Q: The target is Inhibitor of growth protein, with this sequence: MSGNMYLDHYLDGIETLPFELQRNFTLMKELDQRAQDLLKEIDNMSDKYVAEVRKMDALQRTDHLKKIENAFSKSKEYVDDKVQLAMQTYEMVDKHIRKLDHDLARFEADLKEERAKEAGLSSDYENDPTPPKNVSYGEMIGCDNMECPIEWFHFPCVGLVAKPKGKWYCPKCSQDRKKK

The starting binder is a nanobody, numbered sequentially along its chain: DVQLVESGGGSVQAGGSLRLSCAASGKISSLDKMGWFRQAPGKEREGVAAGVSGSSLTYYADSVKGRFTVSLDNAENTVYLQMNSLKPEDTALYYCAAEEKYIGLKLDPDEVDYWGQGTQVTVSS

Structure prediction before any mutation:
């Protein structure tokens, strides 16, 4: 039941993701086509220059070379835009993956608490869950509600800057206690 | 035809914030890119920020990265510019701009299809 709420929330948050990805790849394809077309035009301008250079005066040579140089510069702009678009697309997907990882961690905590509640386990089986040594990000605090579906929270996620003294309840469990 | 109407300009002290908005009206179904240019007295018009319709893709000038945020509301055909940590150097006439076709990420005034009338932003020291 609580697992369906986390999944439904996440699915709502990514509803536009397929359309944004399709849009971004369509833009990348268009930029690539424009770069390829411009490189073909550069080849044509270069061939024409070589074929006619002996008939050109100094001003004509300079004008032709400047046009070729400008075309190369524009082609580089298309390629640079494509790289930037790819990087921003990666960042967009990475953001969704990180949100999923966070929601999955909360869902797993909810399942662990539900199974301990159904089994009638004492707090000894739930007490002192040691954070993994390899946890690389942020300080964590455990909710003192033995029935808390999540159990572990990063300090920023619950608005803490330091470990509170005494018992602490997560925002959901604190809200539930007030309603009663 | 497309018409762009800016609002939200004004005077603010350095370090302050302003939010510009630009509502597009008319035949809007063909706009790929909306954004903002600015022009200070005696200077050329420069691109500030832009967003792309149907995408989270954004562009920012180096001078405003981290301070300004552009956003598009496709439902209201409105582009916003949230300007934070304003500096006296940000004083300019700010123009809303729209492009029918996405041509590239950088803002180029020669590629703009529609311009707004401009809204003044003044930042006092």
């Amino acid at each position: 039941m609580s697992g369906n709420m986390y999944l439904d929330h996440y699915l709502d948050g990514i509803e536009t993701l397929p359309f944004e990805l399709q849009r971004n790849f369509t833009l990348m394809k268009e930029l690539d086509q424009r770069a390829q077309d411009l490189l073909k035009e550069i080849d044509n301008m270069s061939d024409k220059y070589v074929a006619e250079v002996r008939k050109m005066d100094a001003l004509q040579r300079t004008d032709h070379l400047k046009k070729i140089e400008n075309a190369f510069s524009k082609s580089k702009e298309y390629v640079d835009d494509k790289v930037q678009l790819a990087m921003q697309t990666y960042e967009m997907v990475d953001k969704h993956i990180r949100k999923l990882d966070h929601d999955l961690a909360r869902f797993e905590a909810d399942l662990k608490e539900e199974r301990a509640k159904e089994a009638g386990l004492s707090s000894d089986y739930e007490n002192d869950p040691t954070p993994p040594k390899n946890v690389s990000y942020g300080e964590m605090i455990g909710c003192d509600n033995m029935e808390c579906p999540i159990e572990w929270f990063h300090f920023p996620c619950v608005g803490l800057v330091a470990k509170p003294k005494g018992k602490w309840y997560c925002p959901k469990c604190s809200q539930d206690r007030k309603k009663k | 035809d497309v018409q762009l109407v800016e609002s939200g300009g004004g005077s603010v002290q350095a370090g302050g914030s302003l939010r510009l908005s630009c509502a597009a009206s008319g035949k809007i179904s063909s706009l790929d890119k909306m954004g903002w240019f600015r022009q200070a007295p005696g200077k050329e018009r420069e691109g500030v920020a832009a967003g792309v319709s149907g995408s989270s893709l954004t562009y920012y000038a180096d001078s405003v990265k981290g301070r300004f945020t552009v956003s598009l509301d496709n439902a209201e055909n409105t582009v916003y510019l949230q300007m934070n940590s304003l500096k006296p150097e940000d004083t300019a006439l700010y123009y809303c701009a729209a492009e029918e076709k996405y041509i590239g990420l950088k803002l180029d005034p020669d590629e703009v299809d529609y311009w707004g009338q401009g809204t003044q932003v003044t930042v006092s020291s």

All structures and effects on binding discussed here are computed estimates that no experiment has checked.

What does the replacement L57→V, in the binder's CDR2, do?

A: It comes out ahead in the prediction and becomes the current lead. Leucine and valine both rest against the target's L85 and Q88, so the contacts alone don't explain the gain. The shorter, more rigid valine may simply fit that surface more comfortably.

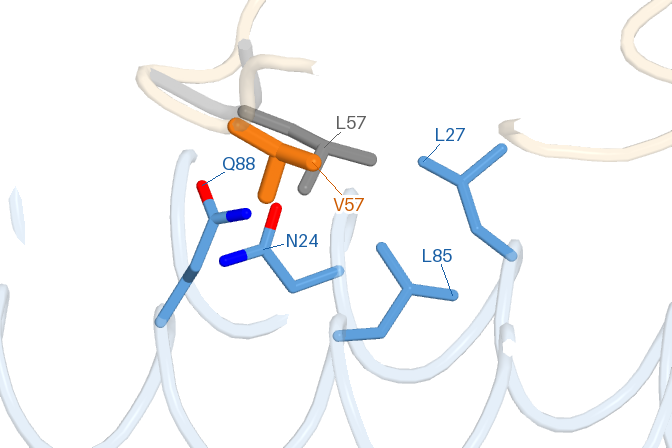
L57→V near target N24, L27, L85 and Q88, with the old side chain gray, the new one orange and target residues blue. Here and below, any dashes link polar atoms that lie close in one sampled model; only those that persist from model to model count as bonds in the text.

Q: How does the current lead respond to E111→D in CDR3?

A: The replacement is predicted to be harmless, though no improvement, so E111 stays. Glutamate forms a salt bridge with the target's K74, while aspartate, one carbon shorter, makes no lasting contact. That bridge appears to contribute little.

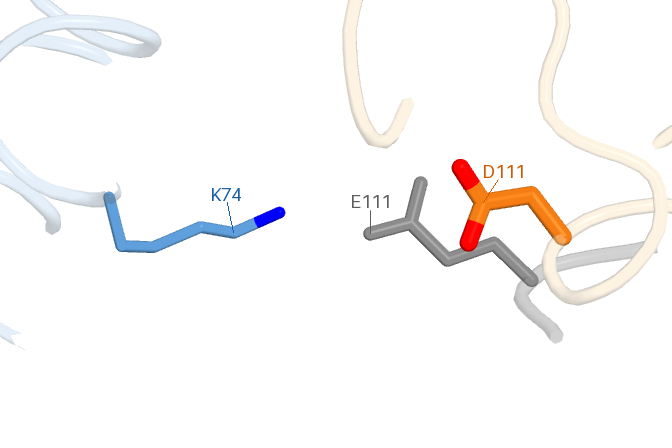
E111→D beside the target's K74.

Q: And Y102→F, which removes a hydroxyl group in CDR3?

A: This is computed to be favorable, and F102 joins V57 in the current lead. The ring gives up its contact with target L85 but still lies against L27 and L31, and the backbone keeps its hydrogen bond to R34. Elsewhere, binder K106 gains a backbone hydrogen bond to target D81 and binder D108 a salt bridge with K74, although binder K101 now sits near the similarly charged R34. A fully nonpolar ring probably suits the leucines better and may let the loop settle differently.

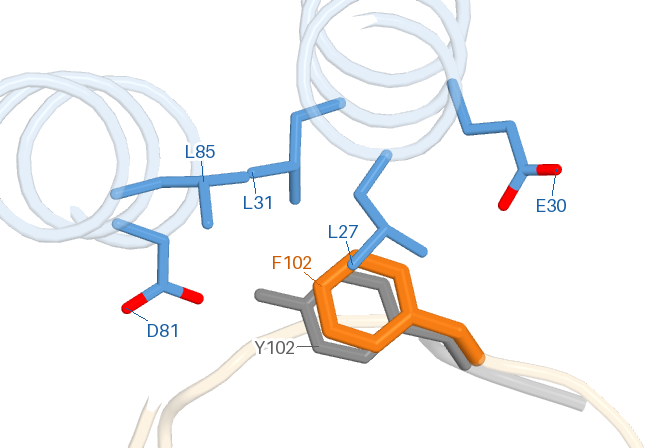
Y102→F among target L27, E30, L31, D81 and L85.

Q: What happens with a small polar residue there, F102→S?

A: The design ranks lower than the current lead. Serine only grazes target R23 and L27, losing the ring's packing and the backbone hydrogen bond to R34. Binder I103 also loses its hydrogen bond to R34, and binder E111 switches its salt bridge from K74 to R34. New contacts from binder L105 to target Q84 and L85 apparently cannot make up for the losses.

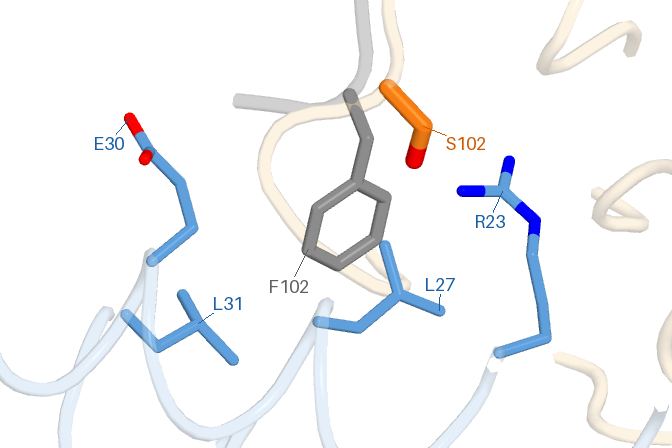
F102→S with target R23, L27, E30 and L31.

Q: Threonine has one more methyl group than serine. How does F102→T fare?

A: It comes out behind the current lead in the prediction, so F102 stays. Threonine likewise just brushes target R23 and L27. The binder loses the backbone hydrogen bonds from positions 102 and 103 to R34, along with E111's bridge to K74. Both trials suggest that covering the target's two leucines takes a large hydrophobic side chain.

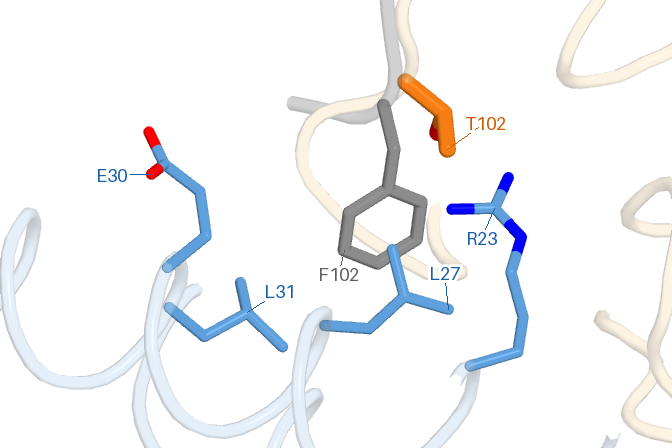
F102→T with target R23, L27, E30 and L31.

Q: In CDR2, what is the effect of T58→V?

A: It ranks about level with the current lead and is not carried forward. This position hydrogen-bonds to the target's Q88 through its backbone, which valine does just as threonine did. The side-chain hydroxyl therefore seems dispensable.

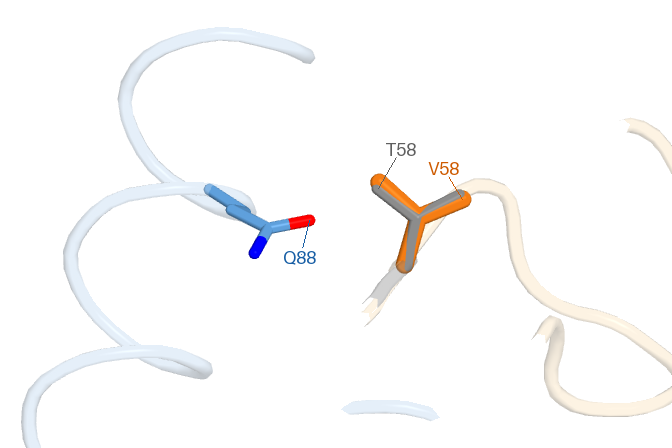
T58→V next to the target's Q88.

Q: What about G104→A, adding a methyl group within CDR3?

A: The prediction shows no real change, and G104 is retained. Glycine makes only glancing contact with target L31 and D81, whereas alanine leans on Y78. Binder K101 also no longer sits close to target R34. There seems to be room for a methyl group, but no clear reward for it.

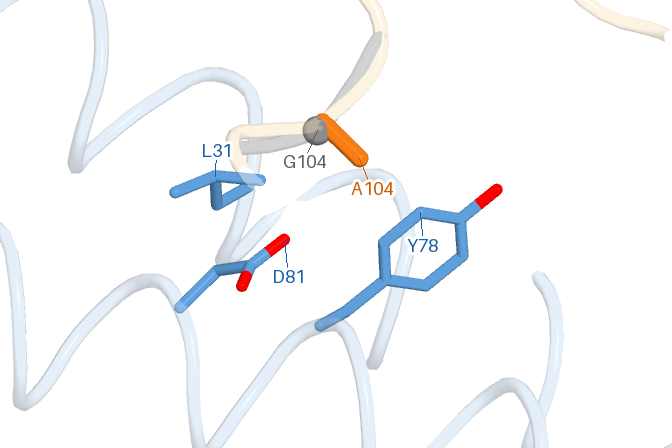
G104→A near target L31, Y78 and D81.

Q: How does S53→T in CDR2 compare?

A: It is computed to be neutral, so the current lead keeps serine. Threonine preserves the backbone hydrogen bond to target R23 and adds another hydrogen bond to the same residue. An extra polar contact may gain little when both partners could otherwise bond with water.

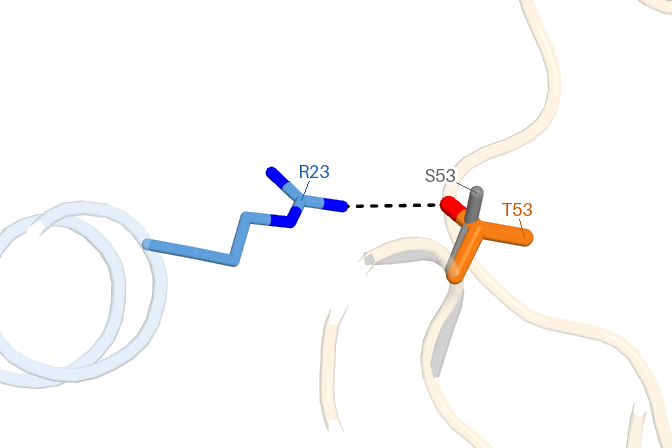
S53→T beside the target's R23.

Q: What does an aromatic ring do in CDR3 with L105→F?

A: The replacement is predicted to be harmful and is dropped. Phenylalanine keeps leucine's backbone hydrogen bond and packing with target D81, and also reaches Q84 and L85. However, three interactions disappear: the backbone hydrogen bonds from binder I103 to target R34 and from binder K106 to target D81, and the salt bridge from binder D108 to target K74. Accommodating the ring probably shifts the rest of the loop.

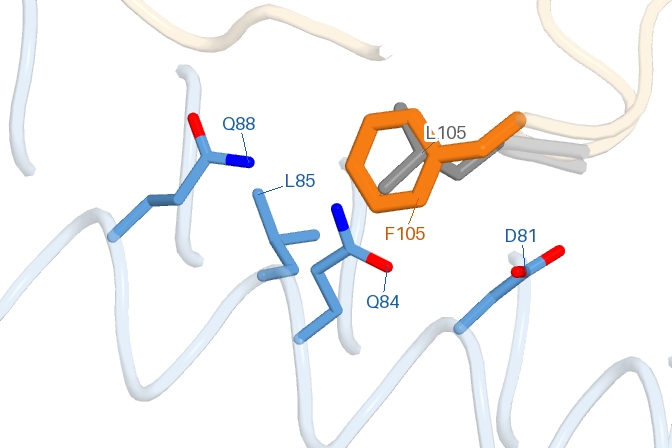
L105→F against target D81, Q84, L85 and Q88.

Q: And removing that side chain altogether, with L105→G?

A: This ranks lower than the current lead too, so L105 stays. Glycine retains the backbone hydrogen bond to target D81 but has no side chain to rest on it. The same three interactions of binder I103, K106 and D108 are lost. Since both a larger and a smaller residue disrupt them, leucine may be the size that holds CDR3 in position.

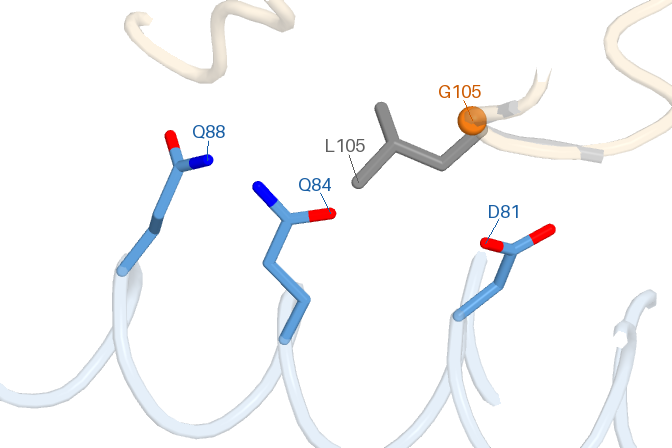
L105→G with target D81, Q84 and Q88.

Q: Moving to CDR1, how does D32→E turn out?

A: It comes out even in the prediction, leaving D32 in place. Both acids form a salt bridge with the target's R23. Arginine's long, flexible side chain can presumably meet a carboxylate at either distance.

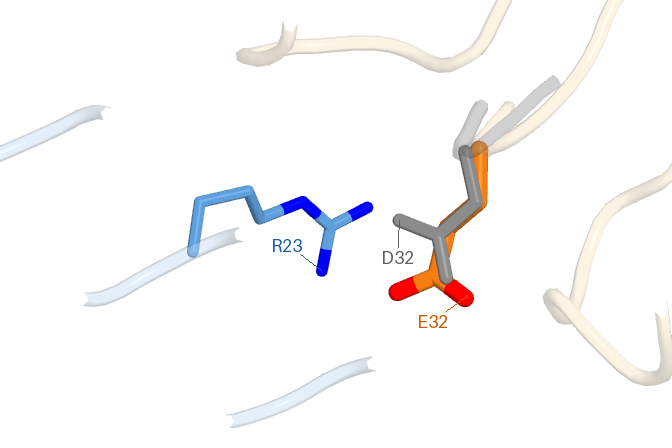
D32→E facing the target's R23.

Q: What if CDR3 loses a negative charge through E111→T?

A: That is predicted to be harmless, but it brings no gain and is not adopted. The salt bridge to target K74 goes, and threonine finds no stable partner on the target. As with aspartate, losing the bridge has no evident cost, which suggests that it is peripheral.

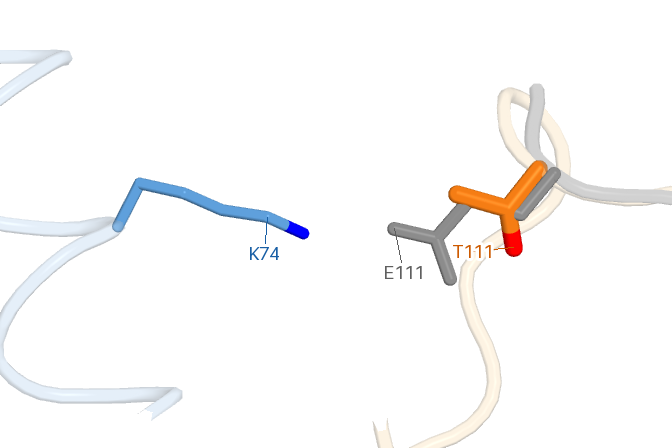
E111→T near the target's K74.

Q: K101→E reverses a charge in CDR3. What follows?

A: The design ranks about the same as the current lead, which keeps K101. Lysine places a positive charge near the target's R34, and glutamate turns that pairing into a salt bridge. The contacts would suggest a gain, so they don't account for this result. Water may screen the charges enough to blunt both repulsion and attraction.

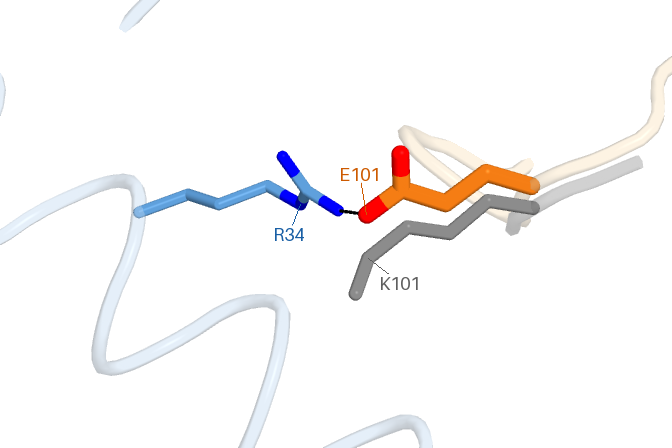
K101→E beside the target's R34.

Q: What does T58→S do in CDR2?

A: It is computed to be neutral, and T58 remains. The backbone hydrogen bond to target Q88 persists without the methyl group. Threonine, valine and serine perform alike, as expected for a contact made by the main chain.

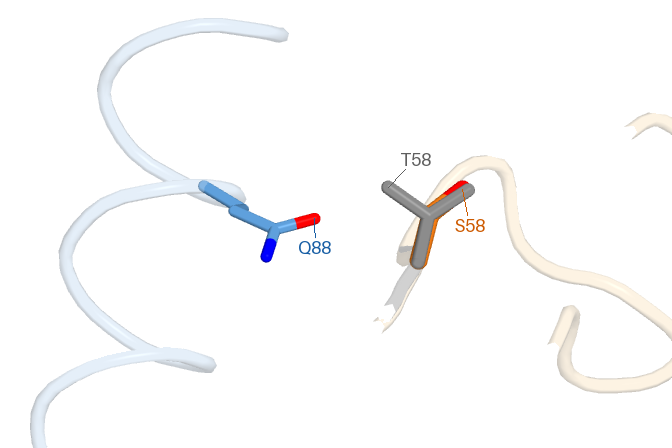
T58→S next to the target's Q88.

Q: How about a long, positively charged side chain in CDR2, S53→K?

A: The replacement is predicted to be harmless, with no advantage that would change the current lead. The backbone still hydrogen-bonds to target R23, and the neighboring binder residue V52 now touches target L27. Lysine may be tolerated beside an arginine because it can point its charge away.

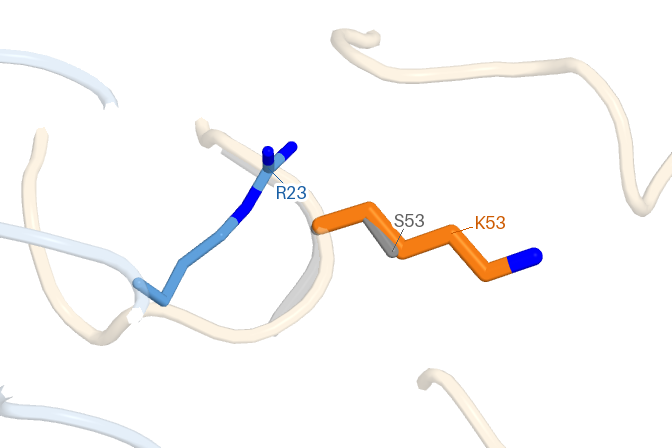
S53→K near the target's R23.

Q: What is the result of G104→Y in CDR3?

A: It is computed to be unfavorable, so glycine stays. Tyrosine lies against target Y78, where glycine only skimmed L31 and D81. Meanwhile, binder I103 stops packing against target R34, and binder D108 and E111 both lose their salt bridges to K74. Alanine reaches Y78 without a penalty, so the likely problem is the ring's bulk displacing the loop.

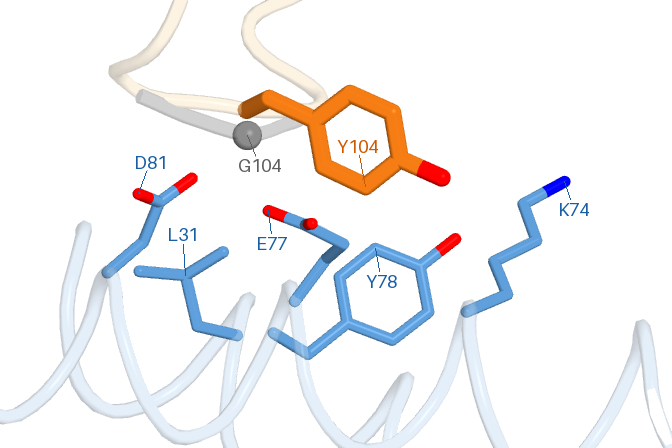
G104→Y among target L31, K74, E77, Y78 and D81.

Q: And V57→Y in CDR2?

A: This comes out behind in the prediction, and V57 is kept. Tyrosine contacts the same target residues as valine, L85 and Q88. Binder V52 gains contact with target L27, and binder L105 with Q84 and L85. Yet CDR3 loses the backbone hydrogen bonds from I103 and K106 and the salt bridge from D108. A bulky residue here may tilt the binder, consistent with valine outranking leucine as well.

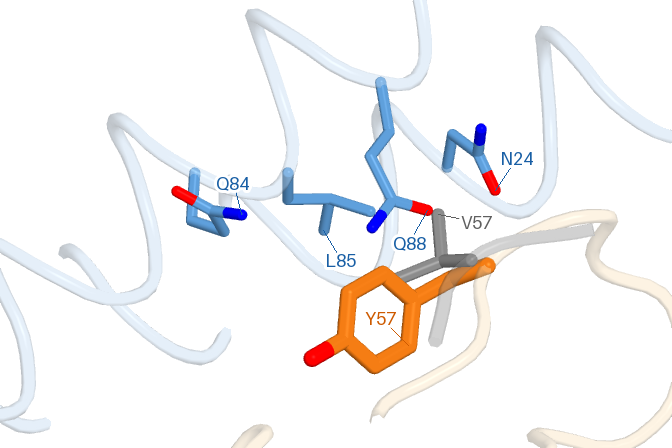
V57→Y with target N24, Q84, L85 and Q88.

Q: Which design is best overall?

A: The one carrying L57→V and Y102→F. It ranks far higher than the starting nanobody, although its predicted interface has only moderate confidence.

Its sequence is: DVQLVESGGGSVQAGGSLRLSCAASGKISSLDKMGWFRQAPGKEREGVAAGVSGSSVTYYADSVKGRFTVSLDNAENTVYLQMNSLKPEDTALYYCAAEEKFIGLKLDPDEVDYWGQGTQVTVSS

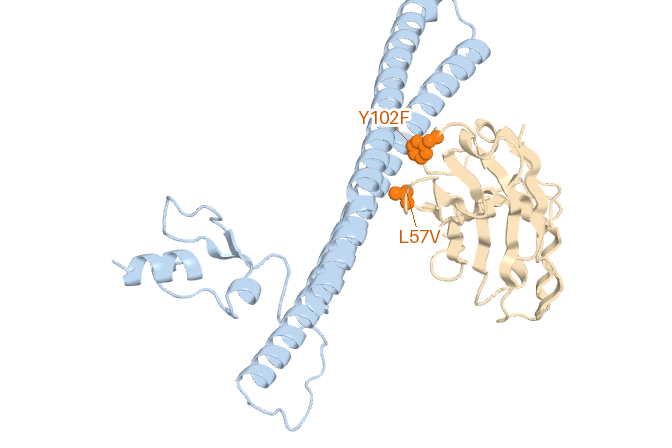
The whole final complex, with the target pale blue, the binder pale orange and the side chains that differ from the start as orange spheres.

Q: What does this target want from a binder?

A: The predictions favor well-fitted hydrophobic side chains on its helical surface. Binder position 102 does best with a large nonpolar ring over target L27 and L31, and position 57 with a compact valine against L85 and Q88. Position 105 prefers leucine against D81, while position 104 should stay as small as glycine or alanine.

They also favor preserving CDR3's polar contacts: backbone hydrogen bonds from binder F102 and I103 to target R34 and from L105 and K106 to D81, plus D108's salt bridge to K74. Every design that ranks lower loses some of these, though their individual contributions are not isolated.

The other positions tried are more forgiving. Binder positions 53 and 58 bond through the backbone and accept different side chains, and either acid at 32 pairs with target R23. The charges at 101 and 111 seem to matter little.

The predictions argue against small polar residues at 102, glycine at 105, and aromatic rings at 57, 104 or 105, where added contact comes with losses elsewhere in the interface.